User: My target is the sensor of ECF-type sigma factor from Cytophagales, possibly just one domain of it: MAQNRQASRERIETAKIGFITNRLNLTSEQASTFWPVYNAYEDKKQQIRQSLRKLKSANTALTAPDDALMNNLKELMSLKQQEVDLEKEYLTKFLKVINPRQLTELYKTEQDFREELLKTLRERRTSPRNPN

The starting antibody Fv, numbered sequentially along each chain, is: VH: EVQLQESGPSLVKPSQTLSLTCSVTGDSITFDIWNWIRKFPGNKLEYMGYIFLGGLINYNPSLKSRISITRDTSKNQYYLQLNSVTTEDTATYYCARGGYTYGLEYWGQGTTLTVSS VL: DVLMTQTPLSLPVSLGDQASISCRSSQSLYHSLLGNVLEWYLQKPGQSPKLLIYKASNRASGVPDRFSGSGSGTDFTLKISRVEAEDLGVYYCFQGLHFPYTFGAGTKLELK

In silico complex, binder last:
Amino acid sequence: MAQNRQASRERIETAKIGFITNRLNLTSEQASTFWPVYNAYEDKKQQIRQSLRKLKSANTALTAPDDALMNNLKELMSLKQQEVDLEKEYLTKFLKVINPRQLTELYKTEQDFREELLKTLRERRTSPRNPN
Amino acid sequence: EVQLQESGPSLVKPSQTLSLTCSVTGDSITFDIWNWIRKFPGNKLEYMGYIFLGGLINYNPSLKSRISITRDTSKNQYYLQLNSVTTEDTATYYCARGGYTYGLEYWGQGTTLTVSS
Amino acid sequence: DVLMTQTPLSLPVSLGDQASISCRSSQSLYHSLLGNVLEWYLQKPGQSPKLLIYKASNRASGVPDRFSGSGSGTDFTLKISRVEAEDLGVYYCFQGLHFPYTFGAGTKLELK
Repeated sequence: MAQNRQASRERIETAKIGFITNRLNLTSEQASTFWPVYNAYEDKKQQIRQSLRKLKSANTALTAPDDALMNNLKELMSLKQQEVDLEKEYLTKFLKVINPRQLTELYKTEQDFREELLKTLRERRTSPRNPN
Repeated sequence: EVQLQESGPSLVKPSQTLSLTCSVTGDSITFDIWNWIRKFPGNKLEYMGYIFLGGLINYNPSLKSRISITRDTSKNQYYLQLNSVTTEDTATYYCARGGYTYGLEYWGQGTTLTVSS
Repeated sequence: DVLMTQTPLSLPVSLGDQASISCRSSQSLYHSLLGNVLEWYLQKPGQSPKLLIYKASNRASGVPDRFSGSGSGTDFTLKISRVEAEDLGVYYCFQGLHFPYTFGAGTKLELK
């Protein structure tokens, strides 16, 4: 059965949420308050990443005029500042619902997931596909 | 169709290491959760652990010092090692695909392991 | 570990009867993003377990509609509206939320 691309992404996201849940040892009360905060964080983080992706696409040619390159550089710095501001904001918000040991484990788990996903995607690109 | 098949020894002596292979056909093991479960005499089921994305693993704490789960995506196989076995490890061992709200949708046939001197 | 208590442990029936199996967990199985992470499995003699219900109430592919799951939090029920011969075997509930994941002790559905 051919695997739907959206269905695969949903299963990976579900697995990520489950993996985080296993690592953080949240109480039921913590979980009910943590996950909305986590979703808001991830939504805002994705918005900044989308803006960075659009900026990278516009800044692919070094033949562009200097004022266009300068505007892109300023916007890049502004987006990086927004990333730092987001992390500071949500450090505070997460600590209202989970303790510092749990938050440290969240960040470590996010890093572990990202590293393994990138490694897995690299392996997939180097593997031959079965032709039909 | 996804199919899973366990293979390995049917008899192991106490203190030895059990090694089982789960061979998967019909789909790639790359992005799903791959589980090991065992059933003891008396029909008790125990969840042993899983591997997700190669390095994202969880082991049942009752087995943590003895268990290892690994995979080889080029062979489309994943593996169970259980060290220092005793007669209490006598069970039917299953590999299974799935988890996190979708259920364990595909199971191997099971392989019965007896630990006896 | 989350304790999964199934009742009854043995359920004698006649073909065509309605059957009801209870599963109670020692902790809530509700997750605001994942739902109720409770599953039901049937293991027939000589076979591997087969998924019947996931997320407490969703039938797995190919499972007849005479099977239904209900409940939330800590209390869950599997119902079979009209028992058929192929439904006989041991039913297990399973929680997939709190690691290590745990099964109930099983309910043997058997002929009177």

Model: Every structure and binding outcome here is predicted by computation, not measured.

User: What do heavy-chain Asp27 to Thr and Tyr102 to His, with light-chain Leu33 to Phe, do to the strength of the complex?

Model: They weaken it greatly in the prediction. Tyr102 originally rests against target Arg11 and Thr14, and Leu33 against target Ile17, Trp35 and Asn39, while Asp27 has no stable contact. The variant has no reliable pose, so the cause is unclear. The start remains the best design so far.

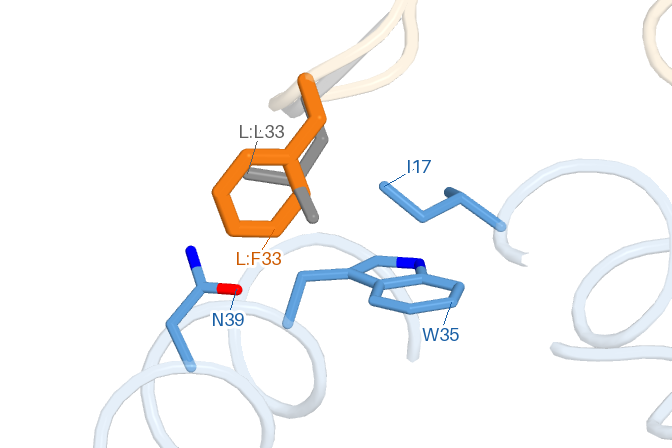
Light-chain Leu33 to Phe is laid onto the earlier pose by target Ile17, Trp35 and Asn39, with the old side chain gray, the new orange and the target blue. Dashes in these pictures mark polar contacts in a single prediction; only those that persist from model to model count as bonds in the text.

User: Do heavy-chain Gly54 to Ile and Tyr100 to Trp cost us anything in binding?

Model: Yes, much of the predicted binding is lost. Tyr100 lies on target Thr14, Ala15 and Gly18 and hydrogen-bonds to Asn22, while Gly54 only grazes target Glu116. Either larger side chain might crowd the interface, but the variant cannot be placed with confidence.

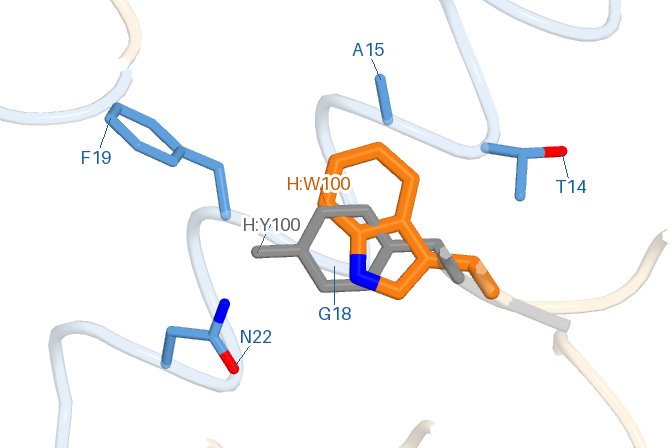
Heavy-chain Tyr100 to Trp is shown with target Thr14, Ala15, Gly18 and Asn22.

User: Would you expect heavy-chain Ile33 to Phe, Gly55 to Glu and Leu56 to Ile to loosen the hold?

Model: Yes, I expect it to loosen sharply, and no dependable pose emerges. Originally Ile33 touches target Ala15, Leu56 sits against target Phe19, Asp112, Phe113 and Glu116, and Gly55 makes a backbone hydrogen bond to that glutamate. An acid at 55 could repel it, though the other substitutions may also matter.

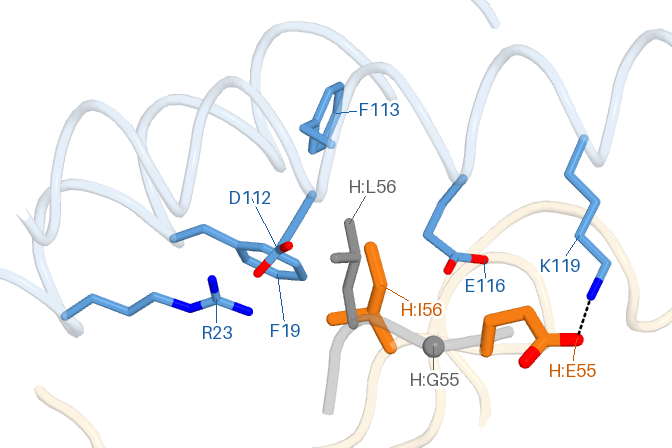
Heavy-chain Leu56 to Ile and Gly55 to Glu appear with target Phe19, Asp112, Phe113 and Glu116.

User: Is a design with heavy-chain Phe31 to Glu and Asp32 to His expected to keep, gain or lose binding?

Model: It is likely to lose binding. Phe31, in CDR-H1, nestles among target Ile12, Leu117, Thr120, Leu121 and Arg124; glutamate keeps only Arg124. His32 gives up the salt bridge to target Arg11. New polar contacts elsewhere apparently cannot repay the lost hydrophobic packing and charge pairing.

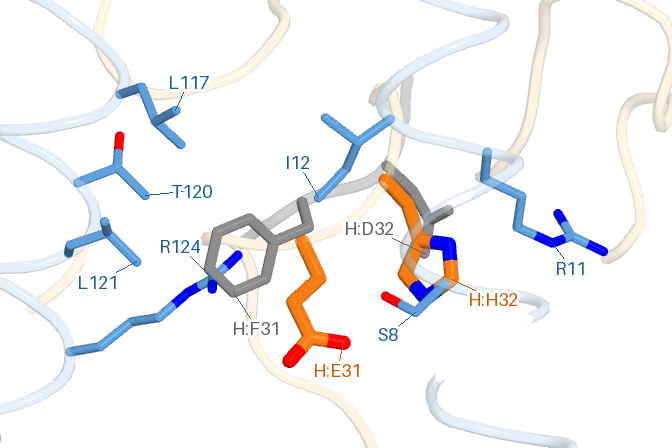
Heavy-chain Phe31 to Glu and Asp32 to His are shown with target Arg11, Ile12, Leu117 and Arg124.

User: How do heavy-chain Thr30 to Tyr and Gly55 to Arg affect the complex?

Model: They strengthen it in the model. Thr30 reaches only target Thr120, whereas tyrosine also lies along Glu123 and Arg124 and hydrogen-bonds to Ser127. Arg55, in CDR-H2, replaces a backbone hydrogen bond with packing and a salt bridge to target Glu116. Greater reach and complementary charge may both help. Both carry forward in the best design so far.

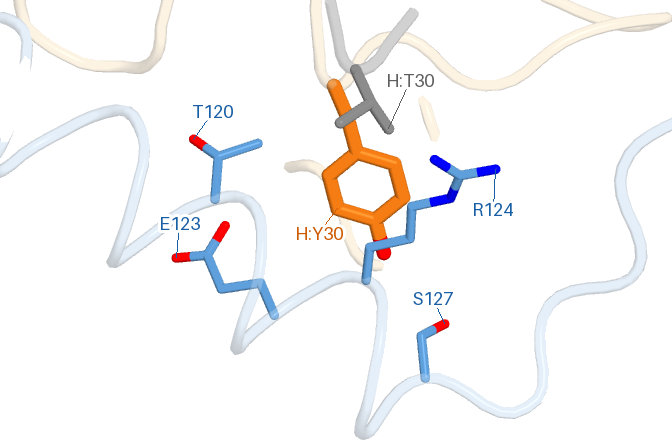
Heavy-chain Thr30 to Tyr is shown with target Thr120, Glu123, Arg124 and Ser127.

User: Is there a binding cost to heavy-chain Phe52 to Val with light-chain Ser32 to Ile?

Model: No, predicted binding improves. Val52 keeps target Ala15 and Phe113 and adds Phe19. In CDR-L1, Ser32 hardly reaches target Trp35, but isoleucine settles against it, plausibly a better partner for the aromatic ring. Heavy-chain Tyr30 loses its hydrogen bond to target Ser127, yet this becomes the best design so far, with both substitutions retained.

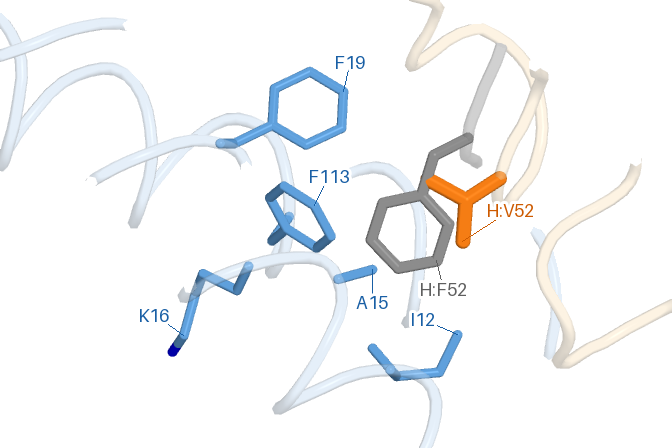
Heavy-chain Phe52 to Val appears with target Ala15, Phe19 and Phe113.

User: Would heavy-chain Asp32 to Glu and Arg55 to Glu loosen the hold?

Model: Yes, the modelled hold is far looser. Glu32 preserves the salt bridge to target Arg11 and adds a hydrogen bond to Ser8. Glu55, however, turns the salt bridge with target Glu116 into a meeting of like charges. Repulsion is a reasonable suspect, although heavy-chain Ile33 and Val52 also lose target Ala15.

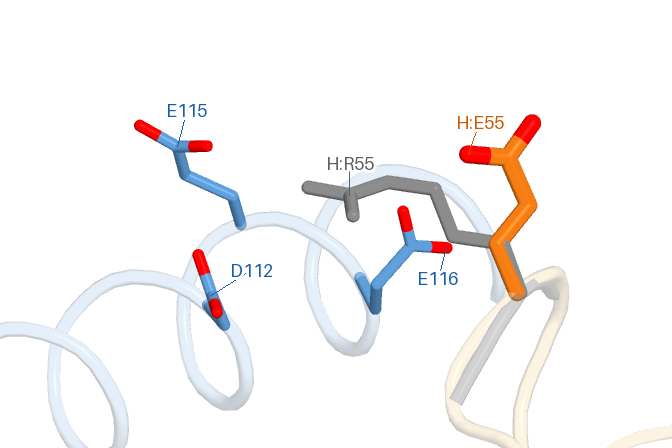
Heavy-chain Arg55 to Glu is shown with target Asp112, Glu115 and Glu116.

User: Should heavy-chain Arg55 to Pro with light-chain Ile32 to Trp keep, gain or lose binding?

Model: That design is likely to lose a great deal. Proline cannot form arginine's salt bridge to target Glu116 and restricts the backbone, while tryptophan may be too bulky where Ile32 meets target Trp35. Without a trustworthy pose, these remain guesses.

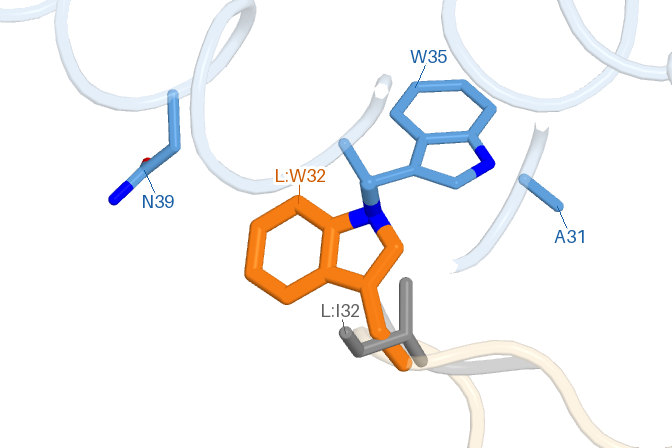
Light-chain Ile32 to Trp is shown with target Ala31, Trp35 and Asn39.

User: What do heavy-chain Phe31 to Ser and Tyr50 to Val do to the complex?

Model: They are predicted to weaken it. Ser31 hydrogen-bonds to target Arg124 but abandons the hydrophobic patch around Ile12, Leu117 and Leu121. Val50 makes no lasting contact where tyrosine leans on target Phe19. Both smaller side chains probably leave nonpolar surface uncovered.

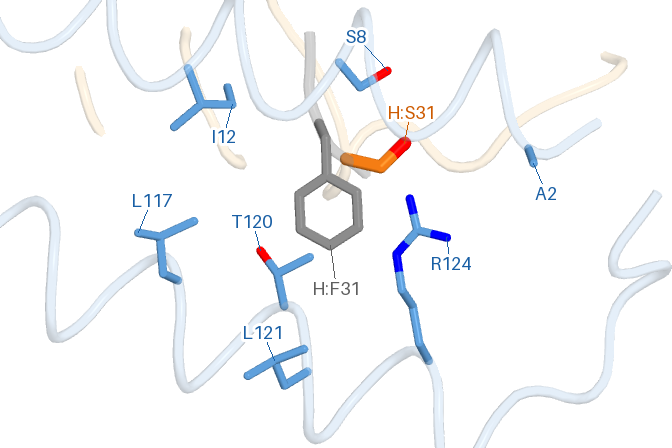
Heavy-chain Phe31 to Ser appears with target Ile12, Leu117, Leu121 and Arg124.

User: Do heavy-chain Ser28 to Trp and Tyr30 to Val cost us binding?

Model: Yes, the computed loss is large. Trp28 reaches target Arg124, where serine has no regular partner, but Val30 keeps only target Thr120, releasing Glu123 and Arg124. Heavy-chain Phe31 also loses target Leu117, and heavy-chain Glu105 its salt bridge to target Arg11. The new ring seems a poor exchange for these.

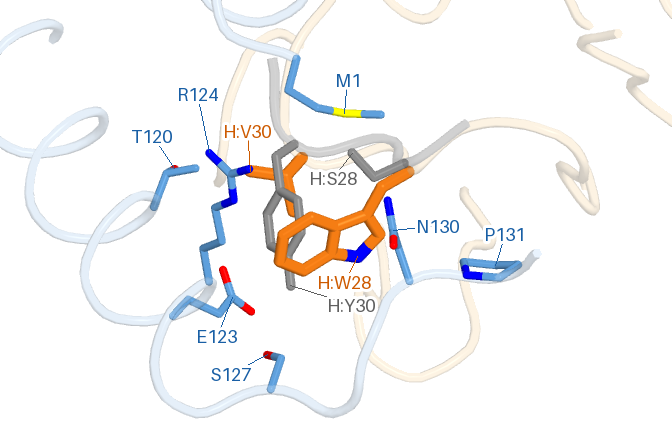
Heavy-chain Tyr30 to Val and Ser28 to Trp are shown with target Thr120, Glu123 and Arg124.

User: Would you expect heavy-chain Tyr30 to Asn and Tyr100 to Asp to loosen the hold?

Model: Yes, the predicted hold is much looser. Asn30 retains target Thr120 and Arg124 but loses Glu123. In CDR-H3, Asp100 leaves target Thr14, Ala15 and Gly18 and merely brushes Asn4, Ala7 and Arg11. Those small helix residues offer a flat surface that probably suits a ring better than a short acid.

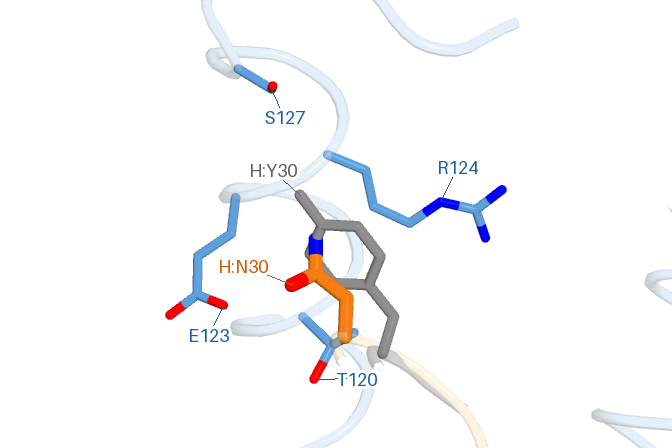
Heavy-chain Tyr30 to Asn is shown with target Thr120, Glu123 and Arg124.

User: Are heavy-chain Gly54 to Ser and Tyr100 to Phe, with light-chain Leu33 to Arg, expected to keep, gain or lose binding?

Model: They are likely to lose binding. Phe100 preserves tyrosine's packing, Ser54 gains hydrogen bonds to target Glu116, and Arg33 keeps leucine's partners while hydrogen-bonding to target Asn39. Heavy-chain Arg71 loses its hydrogen bond to target Thr120, but the contacts do not readily explain the decline.

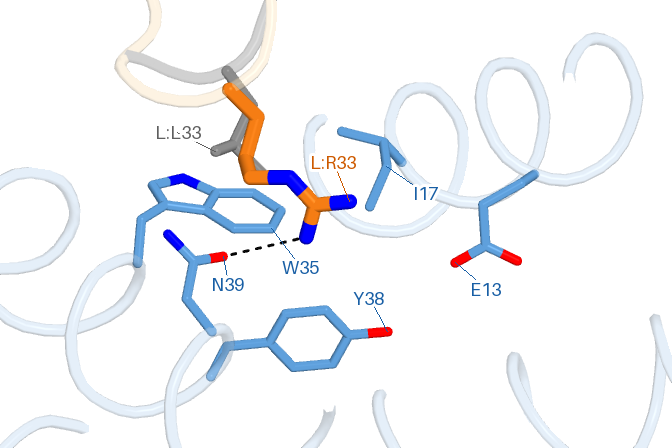
Light-chain Leu33 to Arg appears with target Ile17, Trp35 and Asn39.

User: How do heavy-chain Asp27 to Val and Gly98 to Glu change the strength of the complex?

Model: They greatly weaken the modelled complex. Position 27 has no stable contact either way, and position 98 only skims target Arg11 before and after. Yet heavy-chain Tyr100 comes away from target Thr14, Ala15 and Gly18, suggesting an indirect effect, perhaps on the shape of CDR-H3.

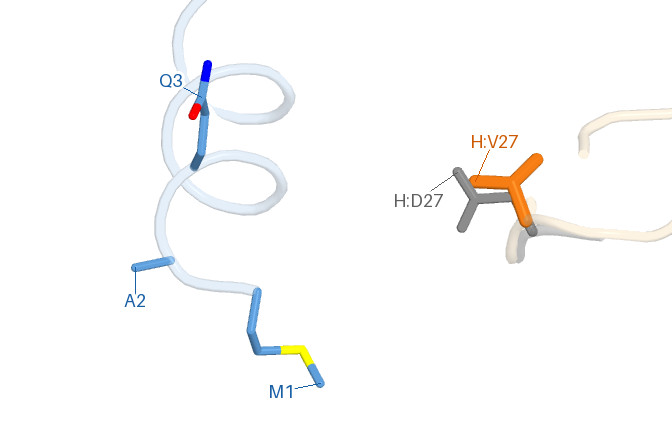
Heavy-chain Asp27 to Val is shown with target Met1, Ala2 and Gln3.

User: Does heavy-chain Val52 to Phe, with light-chain Leu33 to Gln and Leu97 to Phe, cost us anything?

Model: No, it gains predicted binding. In CDR-L3, Leu97 scarcely meets target Thr21 and Asn22, whereas phenylalanine covers Thr21, Thr27 and Ser28, which may usefully widen the interface. Gln33 keeps target Ile17 and Trp35 but drops Asn39. The restored Phe52 trades target Phe19 for Ile12, and heavy-chain Tyr50 regains a hydrogen bond to target Asn22. Credit cannot be divided, and all three enter the best design so far.

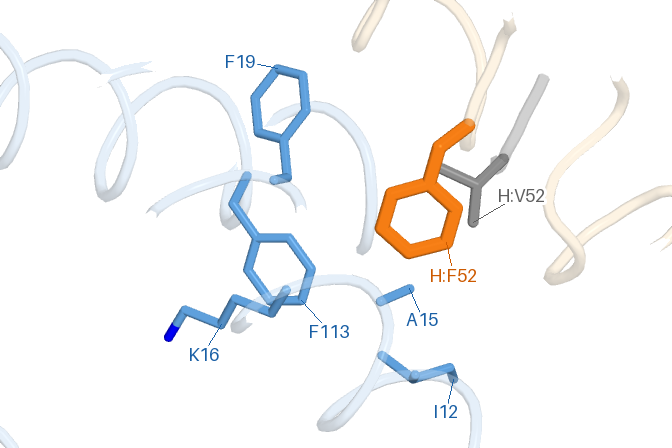
Heavy-chain Val52 to Phe is shown with target Ile12, Ala15, Phe19 and Phe113.

User: Would heavy-chain Tyr50 to Val and light-chain Phe97 to Tyr loosen the hold?

Model: Yes, it is predicted to loosen. Val50 loses the hydrogen bond to target Asn22 and hardly reaches Phe19, although other heavy-chain residues pick up that ring. Tyr97 keeps target Thr21 but loses Thr27 and Ser28, so its added hydroxyl may fit poorly.

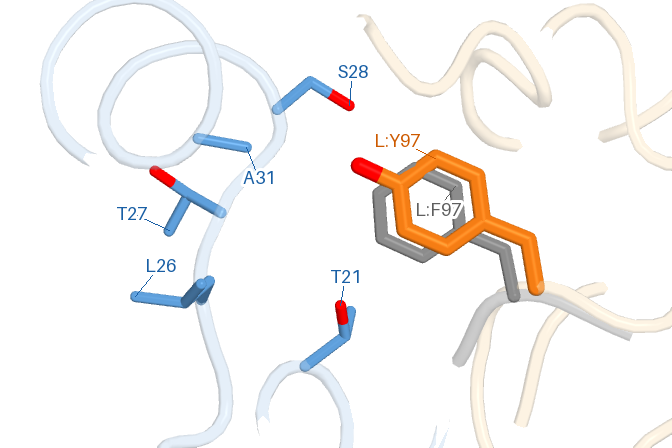
Light-chain Phe97 to Tyr appears with target Thr21, Thr27 and Ser28.

User: Should heavy-chain Phe31 to His, Tyr50 to Trp and Leu53 to Glu keep, gain or lose binding?

Model: They are likely to lose heavily, and no convincing pose forms. Leu53 normally sits against target Phe113, Glu116, Leu117 and Thr120, beside the patch Phe31 covers. Polar replacements plausibly suit this largely hydrophobic surface badly, and Trp50 lacks tyrosine's hydroxyl for target Asn22.

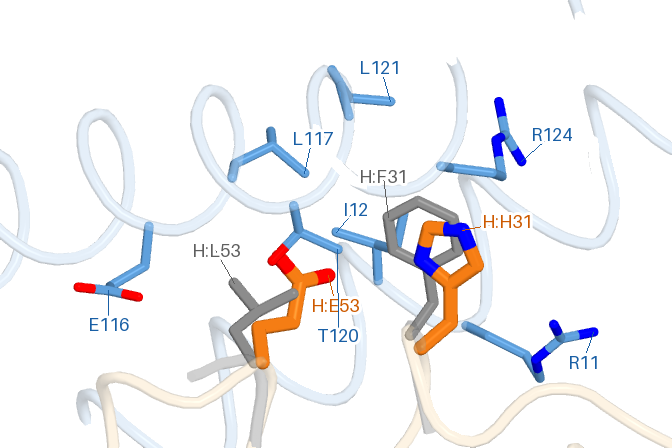
Heavy-chain Leu53 to Glu and Phe31 to His are laid onto the earlier pose by target Ile12, Glu116, Leu117 and Leu121.

User: What do light-chain Ser28 to Val and His31 to Glu do to the complex?

Model: They weaken it in the prediction. Val28 touches the target's own Ser28 but cannot keep serine's hydrogen bond to it. His31 packs against and hydrogen-bonds to target Thr21 and Trp35; glutamate keeps the Trp35 bond and touches Ala31, but loses the rest. The histidine ring probably bridges these residues better.

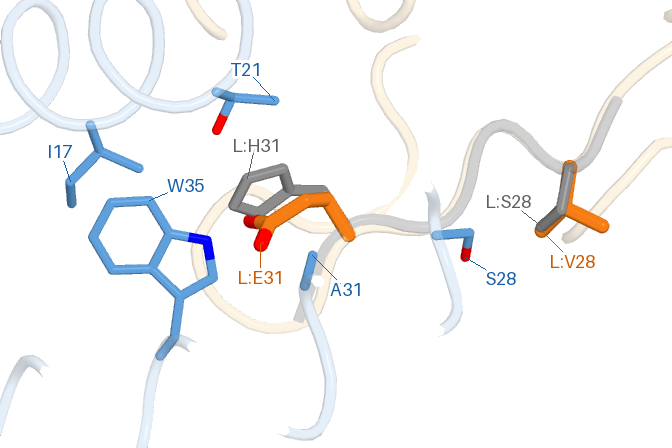
Light-chain His31 to Glu and Ser28 to Val are shown with target Thr21, Ser28, Ala31 and Trp35.

User: Which design is best overall?

Model: The one carrying heavy-chain Thr30 to Tyr and Gly55 to Arg, with light-chain Ser32 to Ile, Leu33 to Gln and Leu97 to Phe. It has a confidently modelled interface and is predicted to bind far better than the start.

Its sequence is: VH: EVQLQESGPSLVKPSQTLSLTCSVTGDSIYFDIWNWIRKFPGNKLEYMGYIFLGRLINYNPSLKSRISITRDTSKNQYYLQLNSVTTEDTATYYCARGGYTYGLEYWGQGTTLTVSS VL: DVLMTQTPLSLPVSLGDQASISCRSSQSLYHIQLGNVLEWYLQKPGQSPKLLIYKASNRASGVPDRFSGSGSGTDFTLKISRVEAEDLGVYYCFQGFHFPYTFGAGTKLELK

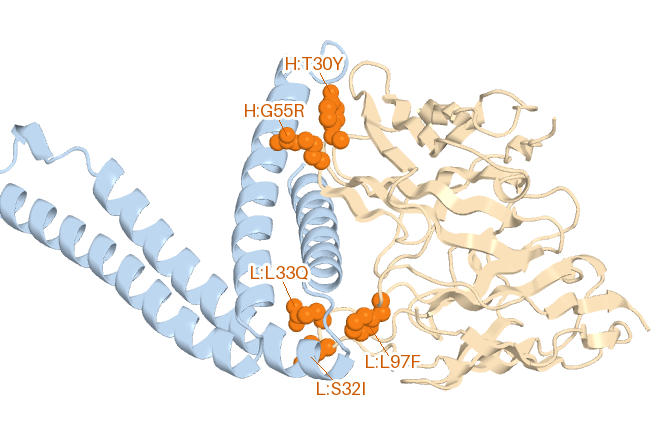
The whole final complex shows the target in pale blue and the binder in pale orange, with side chains that differ from the start as orange spheres.

User: What does this target want from a binder?

Model: The predictions favor broad hydrophobic packing edged with matched charges, although the substitutions come in groups, so individual roles are inferred. On the heavy chain, they favor Phe31 and Leu53 over the patch around target Leu117, Tyr30 along target Thr120 to Arg124, Tyr50 at target Phe19 and Asn22, and Tyr100 over target Thr14 to Gly18. Asp32 pairs with target Arg11 and Arg55 with target Glu116. Position 52 accommodates phenylalanine or valine.

On the light chain, they favor His31 and Ile32 against target Trp35, with Gln33 tolerated alongside, and Phe97 reaching target Thr21, Thr27 and Ser28.

They disfavor small or polar replacements for the heavy-chain aromatics, an acid facing target Glu116, and extra bulk at heavy-chain Gly54 or Gly98. New hydrogen bonds do not appear to make up for lost hydrophobic packing.